Refining a nanobody against ribonuclease P protein component 4

The target is ribonuclease P protein component 4 from Methanobrevibacter smithii.

Target sequence: MSRGKRPKWMIEIAIERMNILFERAEMEFERHPERSNRYVVLAKKLSTKYNTKIPDKWARRYCKRCNKFLYPGHNATVRLVNEEVNILCGECGHVMKIPYHKEKKNKRRARYESIKKRNDE

Starting nanobody, numbered sequentially along the chain: EVQLVESGGGLVQPGRSLTLSCAASGFPVYNSLLGWYRQAPGKQRELVAAIFAGAGDYIDSVRGRFTISRDNAKNSIYLQMNSLRPEDTALYYCARYEKSGGYHGDYVYWGQGTQVTVSS

The predicted pose of the binder on its target:
Amino acid sequence: MSRGKRPKWMIEIAIERMNILFERAEMEFERHPERSNRYVVLAKKLSTKYNTKIPDKWARRYCKRCNKFLYPGHNATVRLVNEEVNILCGECGHVMKIPYHKEKKNKRRARYESIKKRNDE
Amino acid sequence: EVQLVESGGGLVQPGRSLTLSCAASGFPVYNSLLGWYRQAPGKQRELVAAIFAGAGDYIDSVRGRFTISRDNAKNSIYLQMNSLRPEDTALYYCARYEKSGGYHGDYVYWGQGTQVTVSS
């Protein structure tokens, strides 16, 4: 798998499109949840095609197991367990565990870390 | 760019109430995983309550006494603390959980905190 850098303009377009898809998924969820789920699939395809992560604000708005759009308070719940935040998918029962990490010493430092090569994945 | 500013702390007698506020800037609170931490003297920081979109939860020691809420228009979250006890004395932090992604490491981003003291 290549981890080569995409041009900035290409990444910006992919992010914009992913944001639009998730915004539509949220707007349509109550009347057309199947469209919401389709928008999640399309956003994930963009993420793969452009090797660009789904924006953090949407990363927890779909189930990692069944890929359905999650609306906390409707088809998903939030629970605090063992110093973790758990997001429970009401569609398939999957639990996304979000550990509450030790803090970074400095919130400005968290912003400066964007230039460090990441070792995620 | 991201800032969290806590306020509303103070000295109160046991049994009284306080409302903590956290004004956020640089991101919308609506679609963020946010919470309140506290750190009592000589103890480790602990997660107290969290909110994400329309759902939230609490640790057992504050359930029924504390309420986390969100005001999207003011881009703020709140912690309503009722029936305060001396053991609630702590420095309270508003926290934003950033998902580890392309950035290095998972981290919690928080403000400077606001002191709550429940005199015994």

All structures and outcomes here come from computational predictions of the interface, not from measurements.

The first step combines p.Ala50Phe in CDR2 with p.His104Gln in CDR3, and predicted binding is weaker. Ala50 only grazes target Leu80 and Val85, whereas phenylalanine presses against target Val78, Val85 and Tyr100. Gln104 reaches target Ala110 and Ser114, but the pose shifts and binder Tyr97 loses its hydrogen bond to the backbone of target Pro99. The added ring may be too bulky, although neither mutation is tested alone. The starting design remains the incumbent.

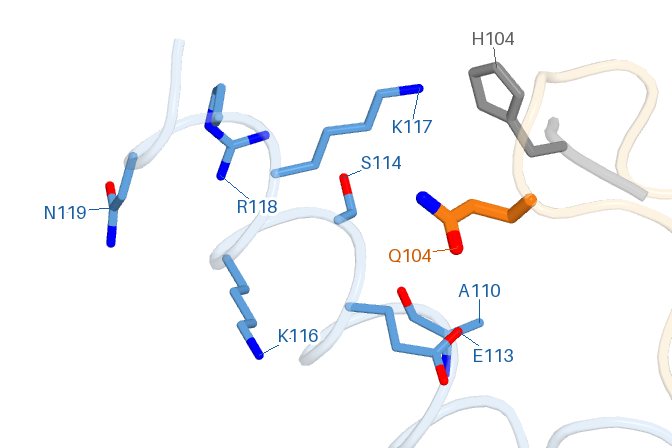
The p.His104Gln site, with the old side chain gray, the new one orange, and target residues including Ala110 and Ser114 blue. Dashes in these pictures mark polar contacts in a single prediction; the text counts only contacts that most of the models share.

Pairing p.Asp57Gln in CDR2 with p.Tyr109Trp in CDR3 is predicted to be severely damaging. In the incumbent, Asp57 lies against target Arg79 and Leu80 and hydrogen-bonds to the latter's backbone, while Tyr109 just brushes target Arg108. Disturbing the aspartate's hold on this strand is a plausible cause, but the mutant cannot be placed reliably, so its contacts offer no explanation. Both mutations are dropped.

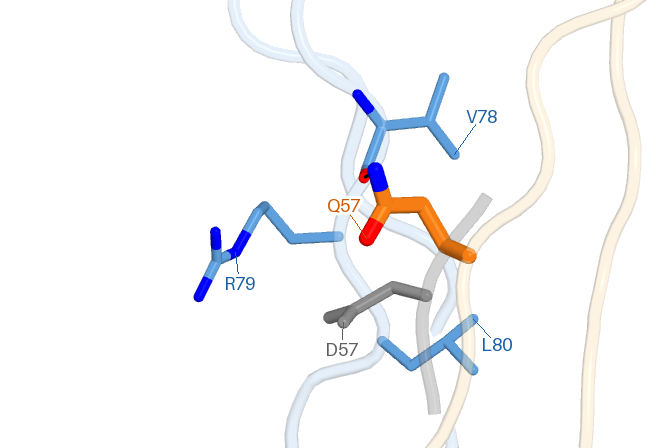
The p.Asp57Gln site beside target Val78, Arg79 and Leu80.

With p.Asn31Asp in CDR1 and p.Tyr97Leu in CDR3, predicted binding is about the same. Position 31 trades hydrogen bonds to target Arg61 and the Lys57 backbone for a salt bridge with Lys57. The smaller Leu97 keeps target Tyr100 but gives up Arg60, Ile98 and Pro99. In the shifted pose, binder Glu98 takes over contacts with Arg60 and Ile98, perhaps compensating. The incumbent stays.

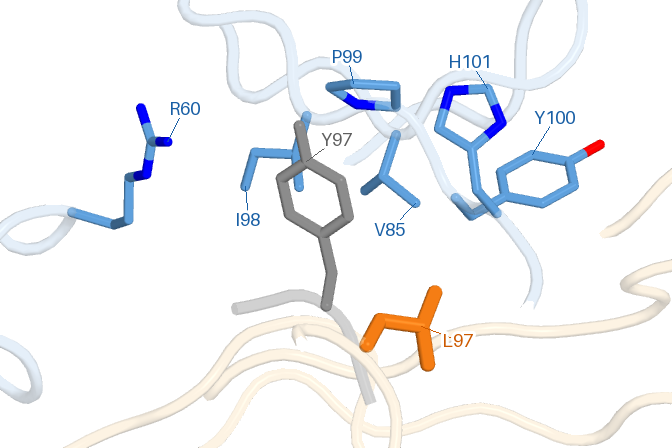
The p.Tyr97Leu site among target Arg60, Ile98, Pro99 and Tyr100.

The CDR3 mutations p.Ala95Tyr and p.Asp106Tyr are predicted to be tolerated, without gain. Both replace residues with little contact: Tyr95 now rests on target Tyr100, and Tyr106 on target Ile98, Pro99 and Lys104. However, the nanobody moves and its Tyr97 loses contacts, which may cancel the value of the added aromatic surface. Neither is kept.

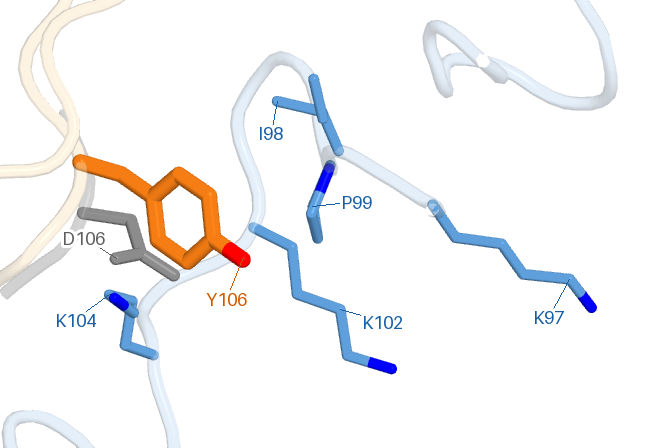
The p.Asp106Tyr site near target Ile98, Pro99 and Lys104, with the old binder overlaid on the new pose.

A charge reversal in CDR3, p.Lys99Glu, leaves predicted binding essentially unchanged. Lysine lies against target Asp56 and Arg60, while glutamate forms a salt bridge with target Lys64. The pose shifts and binder Val108 leaves target Tyr100, suggesting an even exchange. The incumbent stands.

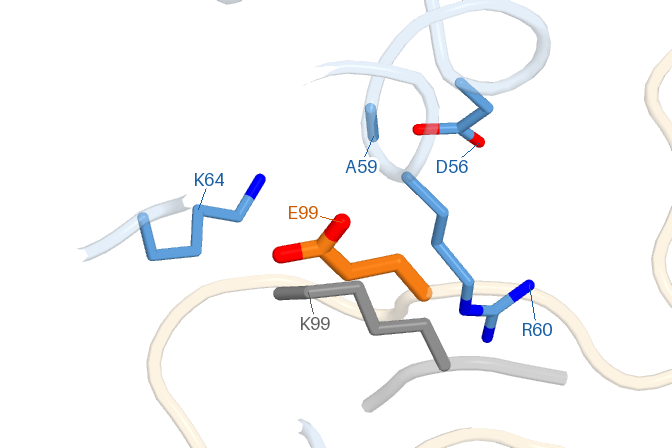
The p.Lys99Glu site with target Asp56, Arg60 and Lys64.

The next step, p.Ala55Ser in CDR2, is predicted to be advantageous. Serine preserves alanine's packing against target Pro72 and Val78, and its hydroxyl adds a hydrogen bond to the Val78 backbone. Engaging this strand with almost no extra bulk probably explains the gain, although contacts elsewhere also rearrange. This design becomes the incumbent.

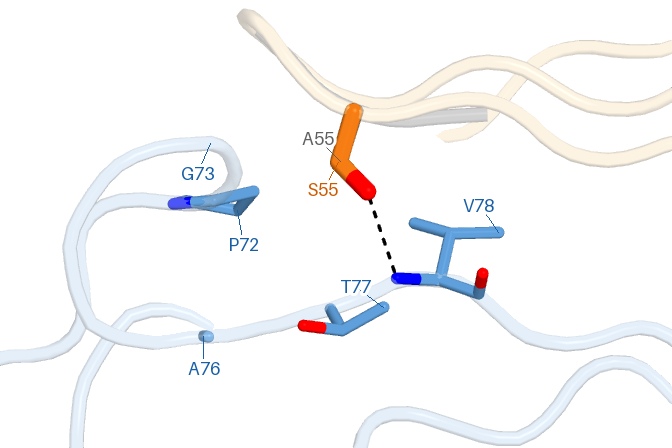
The p.Ala55Ser site beside target Pro72 and Val78.

Carrying p.Tyr30Arg in CDR1 and p.Gly54Asp in CDR2, the nanobody is predicted to bind more tightly. Tyr30 scarcely meets target Glu26 in the incumbent, but the positive arginine forms a salt bridge with that helix residue. Asp54 retains glycine's backbone hydrogen bond with target Pro72 and adds a hydrogen bond to target His74. Either new interaction could account for the gain, and both mutations are carried forward.

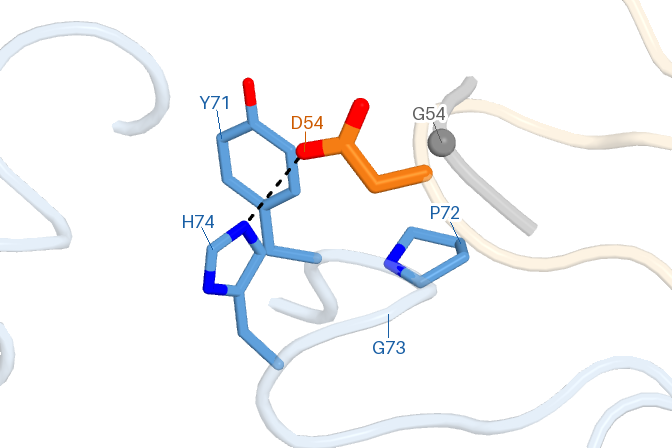
The p.Gly54Asp site with target Tyr71, Pro72, Gly73 and His74.

Together, p.His104Gly and p.Val108Thr in CDR3 are level with the incumbent by the score. His104 has no steady partner, and glycine merely skims target His101. The more polar threonine loosens valine's packing against target Tyr100, perhaps offset by new contacts elsewhere. Neither mutation is adopted.

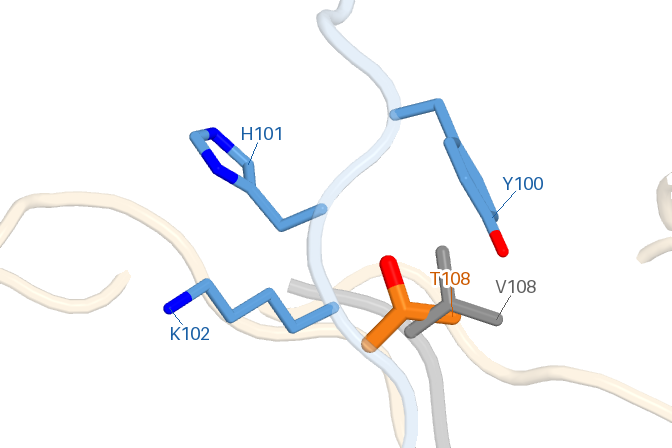
The p.Val108Thr site near target Tyr100, His101 and Lys102.

Introducing p.Asn31Gln in CDR1 and p.Ser100Gln in CDR3 makes little difference to predicted binding. The longer Gln31 still touches target Trp58 but loses the hydrogen bond to target Arg61. Binder residue 100, previously peripheral, bonds to target Asp56 through its own backbone, which does not specifically require glutamine. The incumbent is retained.

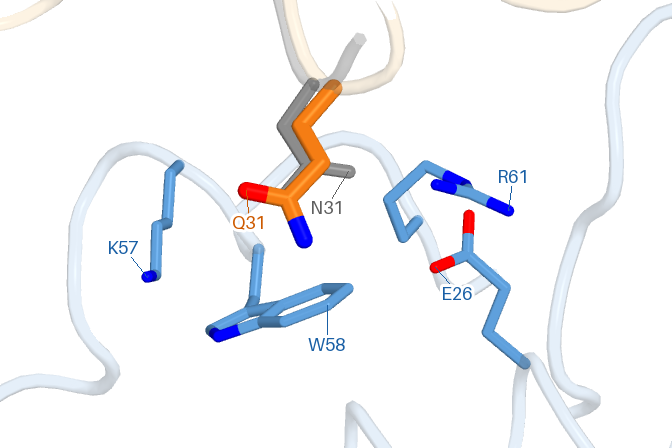
The p.Asn31Gln site with target Lys57, Trp58 and Arg61.

The combination of p.Phe52Leu in CDR2 and p.His104Gly in CDR3 is predicted to be neutral. Leucine keeps the ring's contacts with target Arg61, Pro72 and Ile87, though not Arg60, so hydrophobic character may matter more here than aromaticity. The Gly104 backbone gains a hydrogen bond to target Tyr112. The pair is set aside.

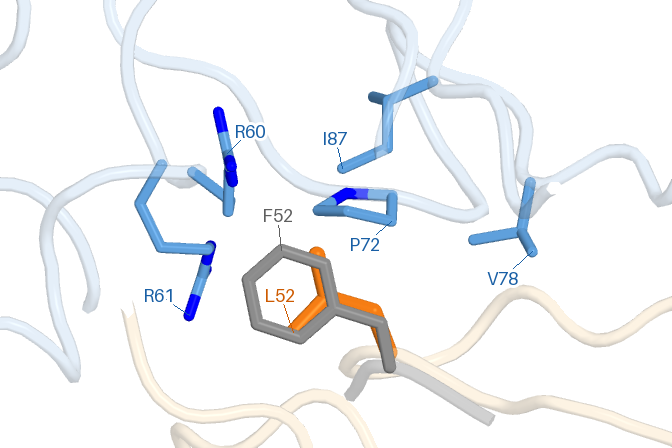
The p.Phe52Leu site among target Arg60, Arg61, Pro72 and Ile87.

After p.Tyr58Phe in CDR2 and p.His104Asp in CDR3, predicted binding holds steady. Residue 58 hardly reaches target Leu80, with or without its hydroxyl. Unlike histidine, Asp104 makes a salt bridge and a backbone hydrogen bond with target Lys102, but binder Tyr97 leaves target Ile98. A new charge pair need not bring a net gain, and the incumbent stays.

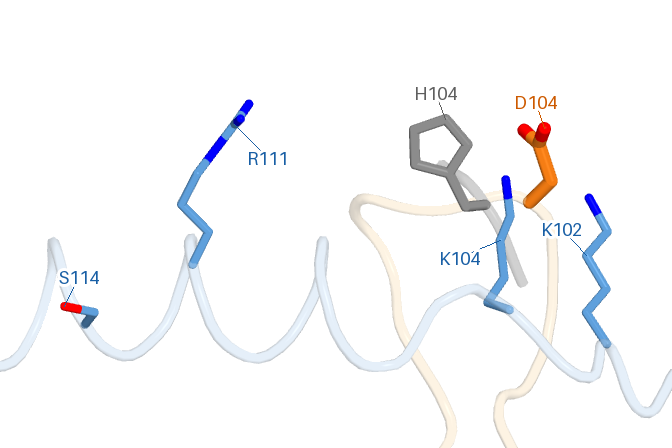
The p.His104Asp site near target Lys102 and Lys104.

On its own, p.Ser100Asp in CDR3 is predicted to be tolerated but no better. A glancing contact with target Asp56 gives way to an equally faint one with target Tyr112 as the pose shifts. This side chain appears to contribute little, and serine is kept.

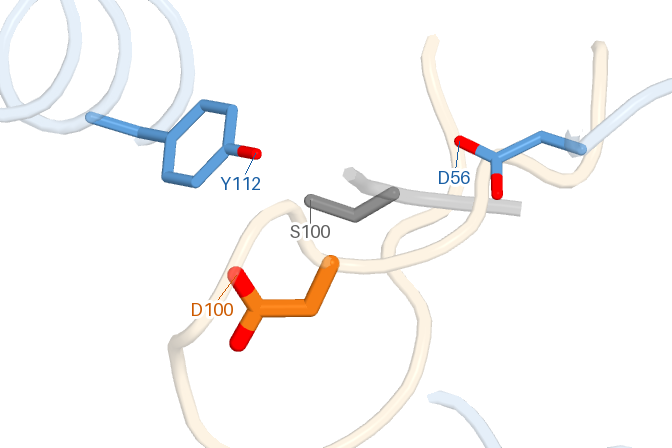
The p.Ser100Asp site with target Asp56 and Tyr112.

A design with p.Asn31Asp in CDR1 and p.Ala53Leu in CDR2 is slightly superior by the score. Asp31 exchanges contacts with target Trp58 and Arg61 for a salt bridge with Lys57. Leu53 keeps alanine's contacts with target Tyr71 and Pro72 and extends to Arg61, while binder Arg30 gains a hydrogen bond to Tyr71. Asp31 appeared earlier in a neutral pair, but on a different background, so the credit cannot be assigned. Both mutations enter the incumbent.

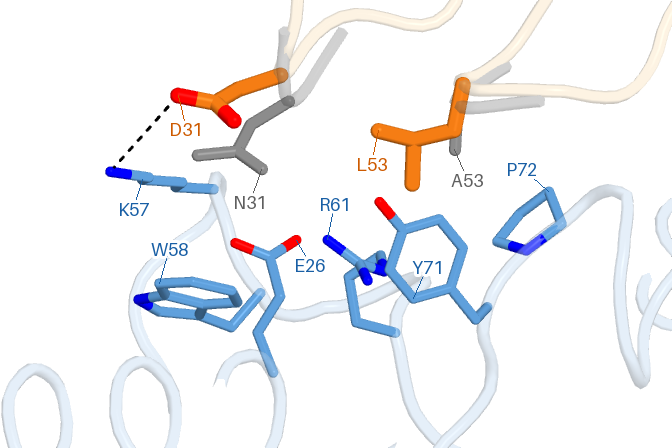
The p.Asn31Asp and p.Ala53Leu sites with target Lys57, Arg61, Tyr71 and Pro72.

With p.Ser55Phe in CDR2, the nanobody is predicted to bind more weakly. The ring spreads over target Gly73, Thr77, Val78 and Arg79, but cannot supply serine's hydrogen bond to the Val78 backbone. Neighbouring binder Asp54 also loses its backbone bond with target Pro72. Taken together, alanine, serine and phenylalanine suggest that a small hydrogen-bonding group suits this site better than a broad hydrophobic one. Ser55 stays.

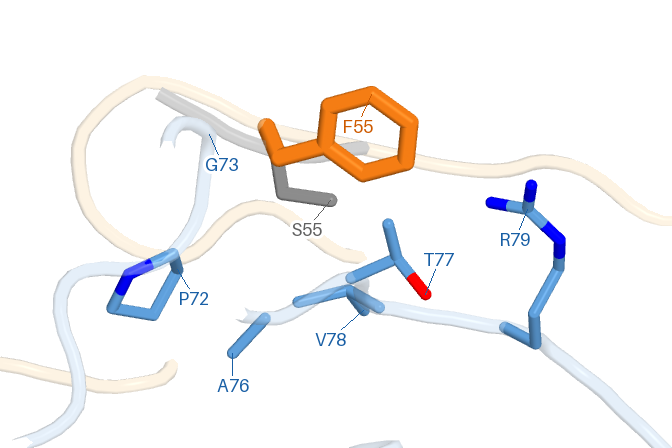
The p.Ser55Phe site beside target Pro72, Gly73, Thr77, Val78 and Arg79.

The best design carries p.Tyr30Arg, p.Asn31Asp, p.Ala53Leu, p.Gly54Asp and p.Ala55Ser. It is far superior to the start by the score, and its interface is confidently predicted.

Final sequence: EVQLVESGGGLVQPGRSLTLSCAASGFPVRDSLLGWYRQAPGKQRELVAAIFLDSGDYIDSVRGRFTISRDNAKNSIYLQMNSLRPEDTALYYCARYEKSGGYHGDYVYWGQGTQVTVSS

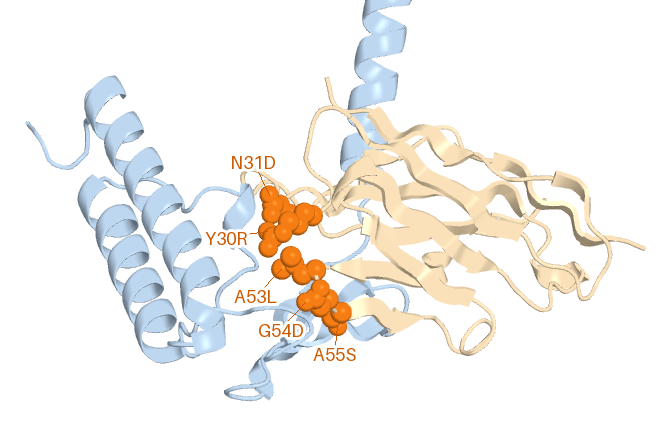
The whole final complex, with the target pale blue, the binder pale orange and side chains that differ from the start as orange spheres.

Against this target, the predictions favor a CDR2 fitted closely to the loop around Pro72 and the strand through Val78 and Leu80. That means hydrophobic side chains at binder positions 52 and 53, and short hydrogen-bonding ones at 54, 55 and 57, with Ser55 the only individually isolated gain. In CDR1 they favor complementary charges, with Arg30 facing target Glu26 and Asp31 facing target Lys57. Binder Leu33, Tyr37, Leu47, Tyr97, Val108 and Trp110 supply nonpolar packing across target Val85, Ile98 and Tyr100, though most CDR3 mutations tried make little difference. The predictions argue against a bulky ring at 55 and, less certainly because the mutations came in pairs, against phenylalanine at 50 or glutamine at 57.